# Shaping a nanobody to fit a head vertex assembly chaperone

The surface this nanobody covers is mostly helical, with a little strand and loop alongside. Acidic side chains are scattered across it, among polar and hydrophobic ones. It belongs to the head vertex assembly chaperone of an unclassified Ishigurovirus.

Target sequence: MNAAELVKQIDINQKEREKDLPTLSKTLYDQIVKEMLDMEVTSHMVESRDVDNFLFDVGPEVTIGRWDFIRQYLIPEFKKNGFDAKCVYESIEITVNKQLEVMFKWNTN

Starting nanobody: QVQLVEYGGGSVQAGGYLRLSCVASGSNFSSFTFGWYRQAPGKERELVASIFVNDYTRYADSVKGRFTISRDNAKNTVYLQMNSLKPEDTAVYYCAAFNFLRGRKDYWGQGTQVTVSS

All structures and outcomes here are computed by a model, not measured in an experiment. Numbering runs sequentially along each chain, without an antibody scheme. Each variant is made from, and compared with, the best design so far, called the reference. Changes are always in the binder, whose binding loops are CDR1, CDR2 and CDR3.

## S31E + F52L

In CDR1, S31 hydrogen bonds to target D38, while F52 in CDR2 rests against target T27, F54 and V58. The variant is predicted to bind far worse. It cannot be placed reliably, but glutamate may repel D38, and leucine may underfill the ring's space.

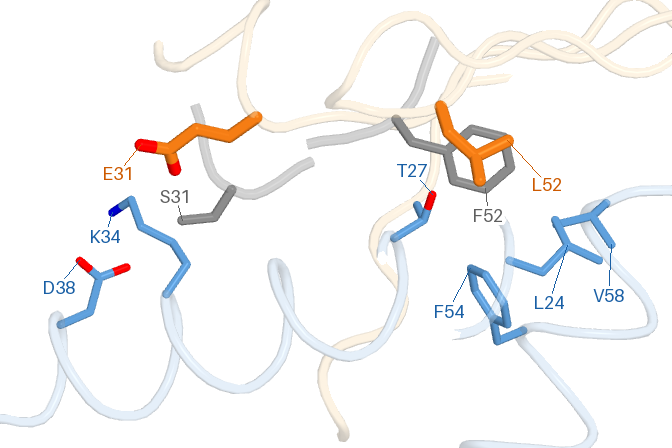
F52L and S31E near target T27, D38, F54 and V58, with old side chains gray, new ones orange and target residues blue. Dashes in these pictures mark polar contacts in a single prediction; the discussion ignores those that don't recur across predictions.

## R58Y + F100Y

R58 in CDR2 forms salt bridges with target D20 and E61 and touches V58. F100 in CDR3 lies against target Q31, N53, F54 and D57. Predicted affinity falls. Losing the salt bridges could matter, though the binding arrangement is too uncertain to implicate either tyrosine.

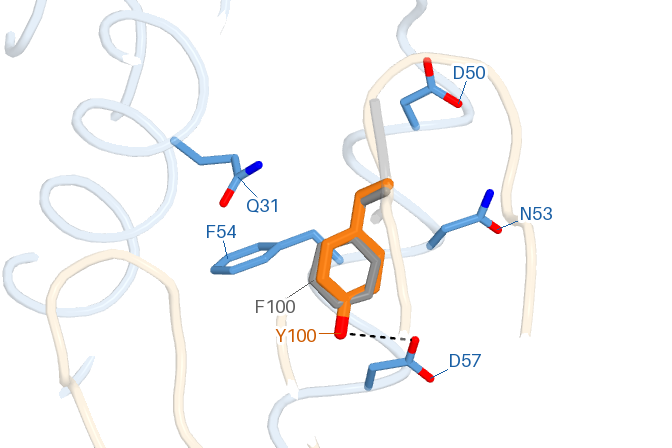
F100Y beside target Q31, N53, F54 and D57.

## N54S + L101V

N54 in CDR2 hydrogen bonds to target T27 and D30, and L101 in CDR3 nestles against target Q31, I32 and E35. This pair is predicted to bind far worse. No dependable complex emerges, but both replacements are shorter and may fail to reach their partners.

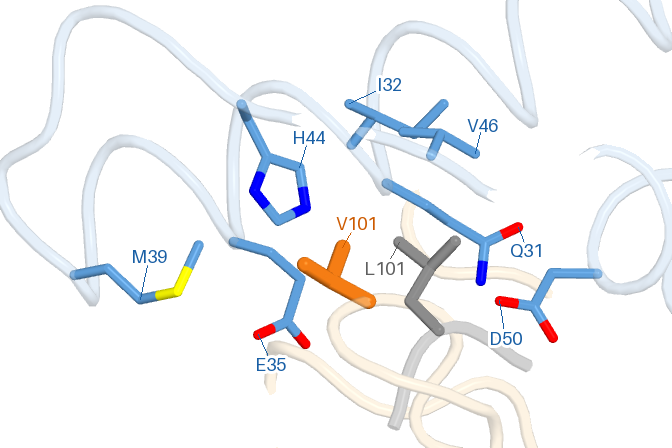
L101V among target Q31, I32, E35 and M39.

## Y56P + R102L

Y56 in CDR2 covers target T23, L24 and T27, while R102 in CDR3 pairs with target E35. Predicted affinity falls sharply, and the binder's position becomes uncertain. Proline removes a broad ring and constrains the backbone, which could distort CDR2, while leucine gives up a salt bridge.

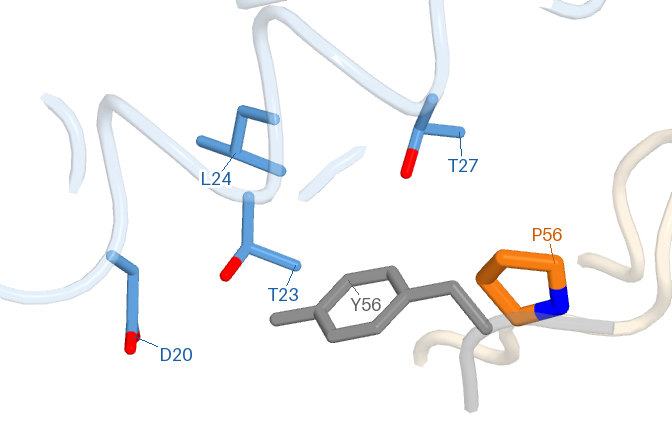
Y56P next to target T23, L24 and T27.

## F100V + R102G

Both changes shrink CDR3 side chains: F100 contacts target Q31, N53, F54 and D57, and R102 bridges to target E35. Predicted affinity is about the same, so the starting design remains the reference.

V100 touches target L28 and Q31, and the backbones of binder residues 100 and 101 hydrogen bond to target E35. Binder T33 also gains a bond to target Q31. These gains may offset the lost ring contacts and salt bridges.

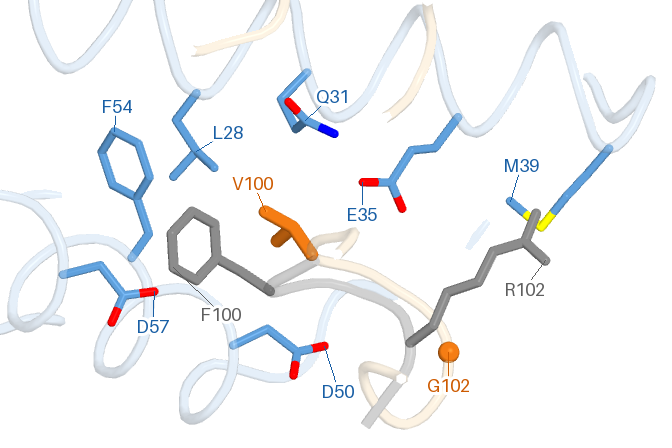
F100V and R102G with target L28, Q31, E35 and D50.

## F52Y + F98W

F52 sits against target T27, F54 and V58, whereas F98 in CDR3 only grazes target D57. The variant is predicted to bind better and becomes the reference.

Y52 stays against target T27 and F54, and both new side chains hydrogen bond to target D57. Adding donors while keeping aromatic bulk probably suits a carboxylate beside a hydrophobic patch, although neither change is tested alone.

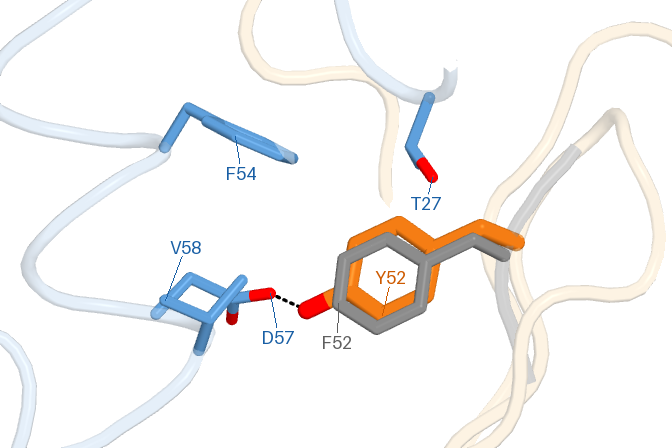
F52Y facing target T27, F54, D57 and V58.

## F100Y + G103N

In the new reference, F100 touches target L28, Q31 and F54, and nearby G103 has no consistent partner. Predicted affinity drops.

Y100 hydrogen bonds to target D57, but binder L101 loses target Q31, and binder R102 trades its salt bridge with target E35 for one with E47. This CDR3 rearrangement, or the loss of glycine's flexibility, may cost more than the new bond returns.

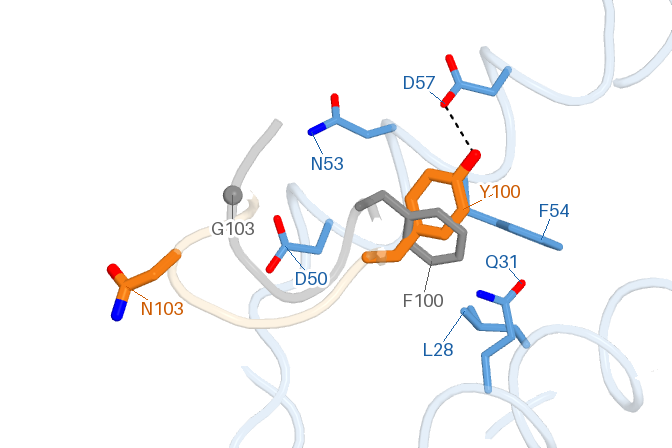
F100Y and G103N near target Q31, N53, F54 and D57.

## T33G + Y56E

T33 in CDR1 brushes target Q31, and Y56 lies across target T23, L24 and T27. Binding is predicted to be far worse. With no trustworthy structure to inspect, one plausible reading is that glutamate cannot replace the ring on this uncharged patch. Glycine may also loosen CDR1.

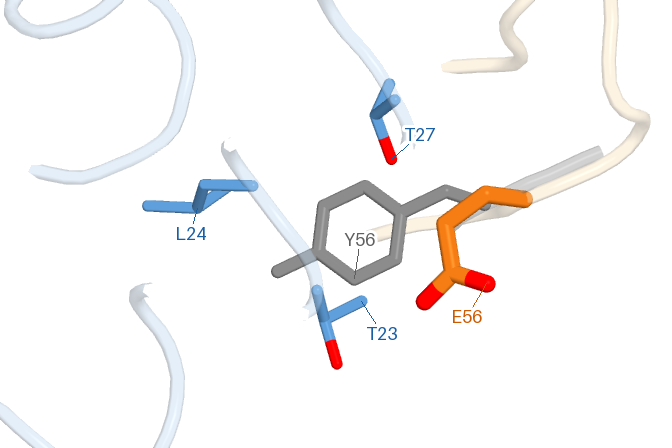
Y56E beside target T23, L24 and T27.

## V53G + R58Y

Within CDR2, V53 contacts target Q31 and K34, while R58 bonds to the backbone of target V58 and pairs with E61. Predicted affinity falls steeply, leaving the complex ill defined. Glycine removes a small hydrophobic contact and tyrosine removes a charge, but their effects cannot be separated here.

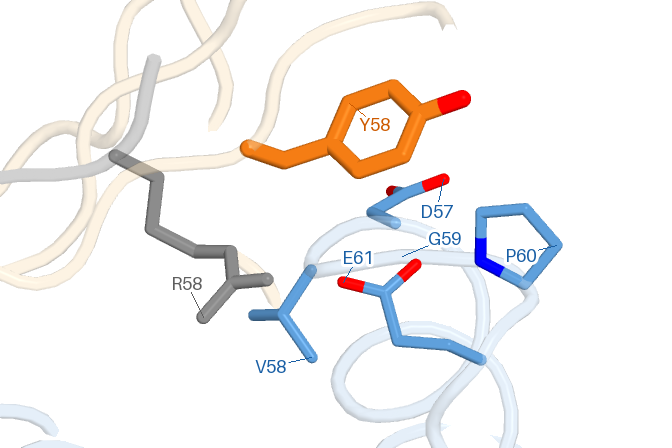
R58Y alongside target D57, V58, G59, P60 and E61.

## N99D + F100R

N99 in CDR3 hydrogen bonds to target E35, and F100 meets target L28, Q31 and F54. The variant is predicted to bind far worse and finds no reliable placement. Aspartate may repel E35, while arginine would bring a charge into a partly hydrophobic site.

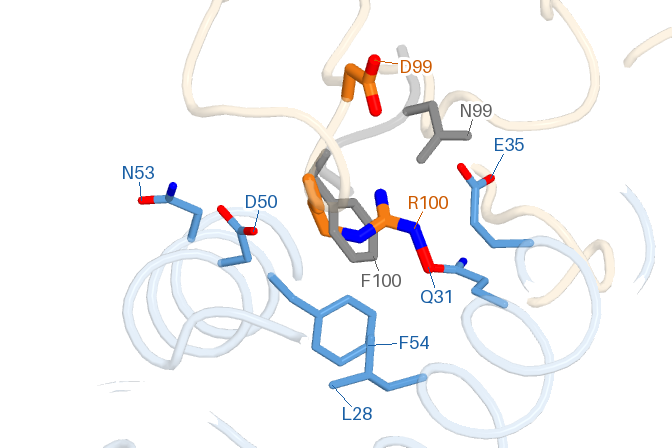
N99D and F100R near target L28, Q31, E35 and F54.

## F100N + R102K

These changes replace the ring against target L28, Q31 and F54, and the arginine paired with target E35. Predicted affinity falls.

N100 touches target N53 and F54, K102 hardly reaches E35, and binder N99 gains a hydrogen bond to target Q31. That bond apparently does not make up for the reduced hydrophobic contact and missing salt bridge.

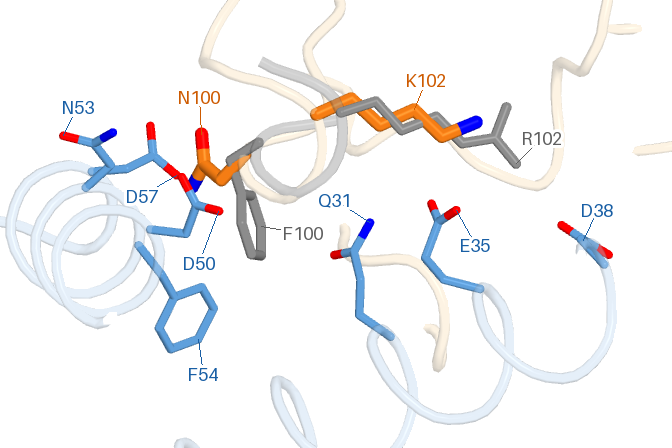
F100N and R102K with target Q31, E35, N53 and F54.

## N54K + Y56V

N54 supplies hydrogen bonds to target T27 and D30, next to Y56 on target T23, L24 and T27. The pair is predicted to bind far worse. The new contacts are uncertain, but lysine probably cannot reproduce asparagine's bonding geometry, even beside an acid, and valine covers less surface than tyrosine.

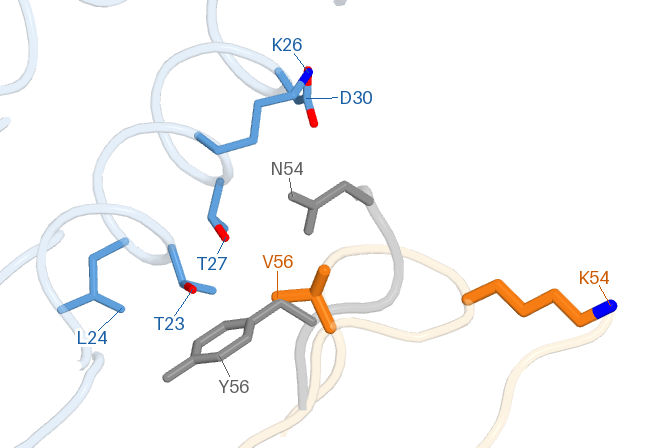
N54K and Y56V, laid onto the reference's pose, near target T23, L24, T27 and D30.

## Y52L + R102P

Y52 contacts target T27 and F54 and bonds to D57, while R102 pairs with target E35. Predicted affinity falls a long way, and no convincing complex forms. Leucine lacks both ring and hydroxyl, a likely handicap given the other leucine variant at this position. Proline may also strain CDR3.

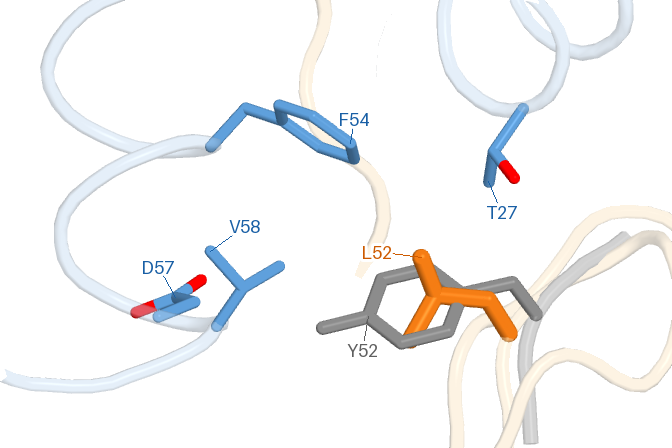
Y52L facing target T27, F54, D57 and V58.

## T33V + R58Y

T33 makes only glancing contact with target Q31, and R58 engages target V58 and E61. This variant is predicted to bind better, and both changes join the reference.

V33 now presses against target Q31, and Y58 against target D57 and V58. Binder S31, L47 and V53 gain contacts with target D38, D57 and Q31 respectively, while L101 and R102 lose some of theirs. The binder seems to settle differently. Since R58Y also appears in two losing variants, its value may depend on the accompanying change.

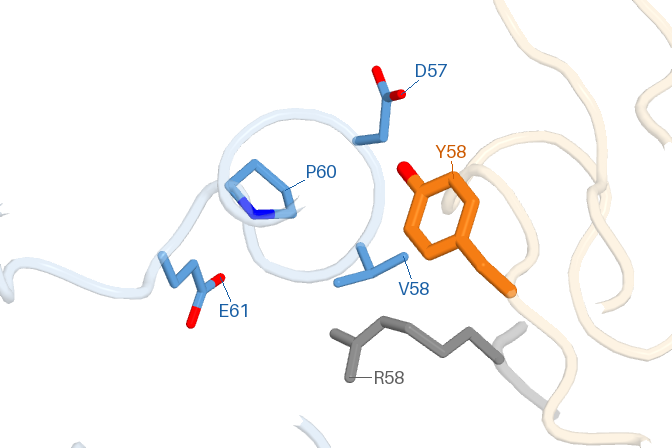
R58Y beside target D57, V58, P60 and E61.

## F32Y + F100M

F32 in CDR1 skims target Q31. F100 now contacts target L28, Q31, E35, D50 and F54, with a backbone bond to E35. The variant is predicted to bind worse.

Y32 remains peripheral, and M100 keeps every partner except target F54. Losing that contact between aromatic side chains may explain the drop in this setting.

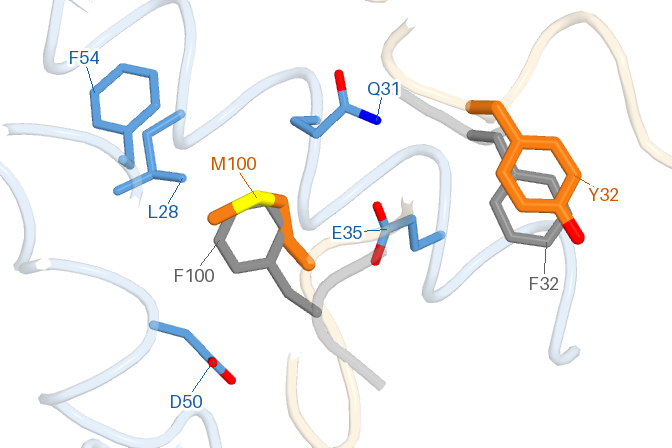
F32Y and F100M with target L28, Q31, E35, D50 and F54.

## N99K + F100Y

N99 leans on target E35, while F100 spans target L28, Q31, E35, D50 and F54. Predicted affinity rises, making this the reference.

K99 forms a salt bridge with target D38. Y100 keeps the backbone bond to target E35, lies against N53 and F54, and hydrogen bonds to D57. Binder L101 also regains target I32 and bonds to E35 through its backbone. Lysine plausibly suits this acidic stretch, and may help CDR3 accommodate a tyrosine that featured in earlier losses.

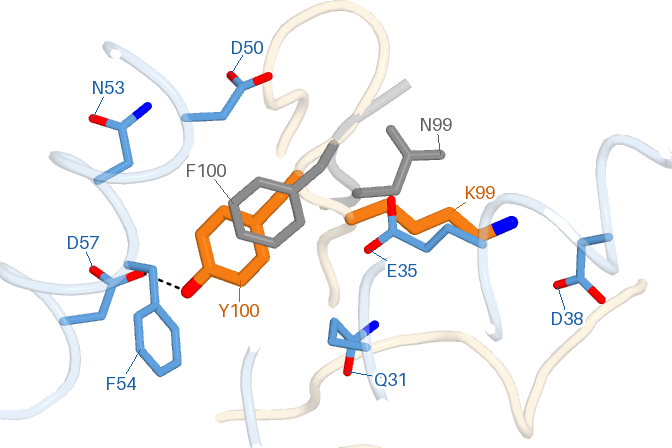
N99K and F100Y near target E35, D38, N53, F54 and D57.

## G103N + K105L

Further along CDR3, G103 just reaches target D50, and K105 has no lasting contact. Predicted affinity is essentially unchanged, and the reference stays. Neither replacement engages the target steadily, which probably explains the tolerance.

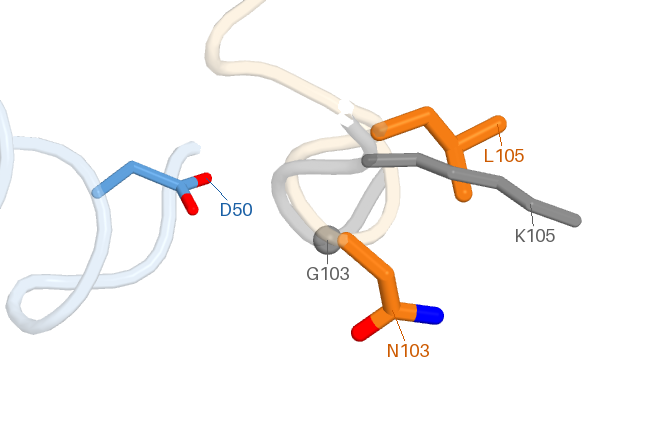
G103N and K105L with target D50.

## F32Y + R102G

F32 lightly touches target Q31, and R102 now lies against target M39 and H44. The variant is predicted to bind about as well, and is not carried forward. Y32 still only skims Q31, and G102 grazes target D50, suggesting that the arginine's contacts add little.

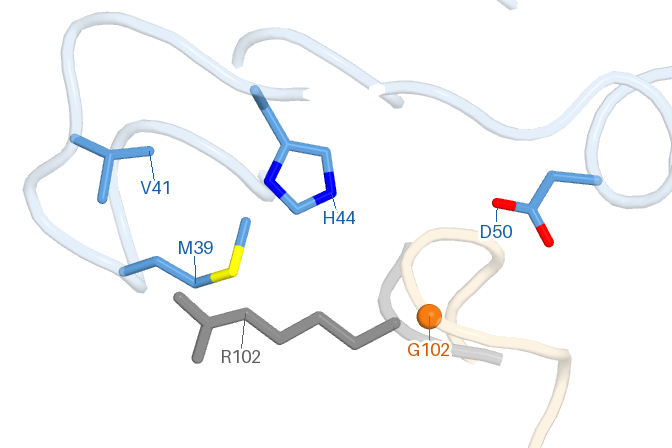
R102G near target M39, V41, H44 and D50.

## Y56R + Y100H

Y56 covers target T23, L24 and T27, while Y100 contacts target N53 and F54 and bonds to E35 and D57. Predicted affinity falls sharply.

R56 retains only target T27. H100 keeps the backbone bond to target E35 but exchanges the other partners for L28. Uncovering both patches at once is the likely cost.

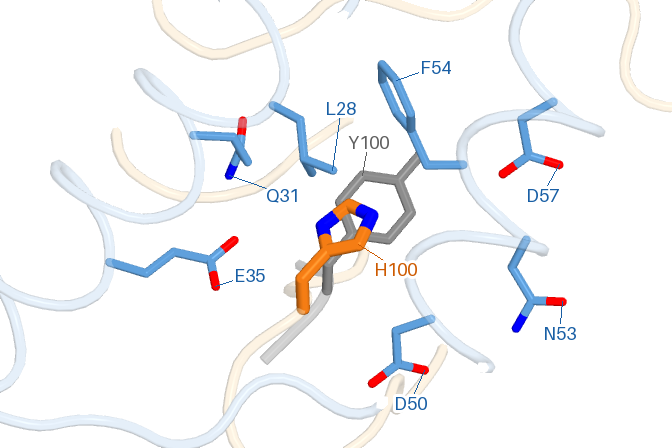
Y100H among target L28, E35, N53, F54 and D57.

## The design with T33V + F52Y + R58Y + F98W + N99K + F100Y

The best design overall carries these changes and is predicted to bind far better than the start, with a confidently modelled interface.

Final sequence: QVQLVEYGGGSVQAGGYLRLSCVASGSNFSSFVFGWYRQAPGKERELVASIYVNDYTYYADSVKGRFTISRDNAKNTVYLQMNSLKPEDTAVYYCAAWKYLRGRKDYWGQGTQVTVSS

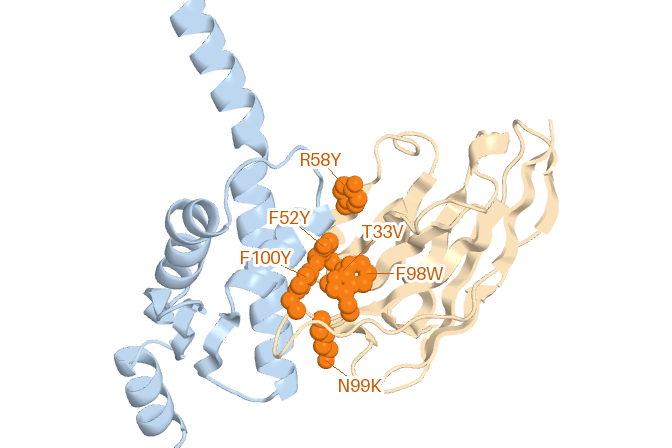
The final complex, with the target pale blue, the binder pale orange and side chains that differ from the start as orange spheres.

## What this target wants from a binder

In CDR2, the predictions favor aromatic rings around a short polar anchor. Binder Y52 covers target T27, F54 and V58, and binder Y56 covers target T23, L24 and T27. Between them, compact V53 meets target Q31 and K34, and N54 hydrogen bonds to target T27 and D30. Binder V33 and Y58 are favored as a pair, against target Q31 and V58 respectively.

In CDR3, they favor positive charges and hydrogen bond donors facing the acids: K99 toward target D38, and Y100 and R104 toward target D57. Hydrophobic L101 fills the patch around target I32, M39 and V46, while the loop's backbone bonds to target E35. The preferred residue at binder position 100 depends on context. W98 arrives with an improvement but is not a clear contact in the final model, and positions 32, 102, 103 and 105 tolerate the changes tried in the final design.

The predictions argue against losing the rings at binder positions 52 and 56, trimming 53 or 101, replacing N54, or putting acids at 31 and 99, opposite the target's own. Because the changes come in pairs, each of these warnings remains an inference.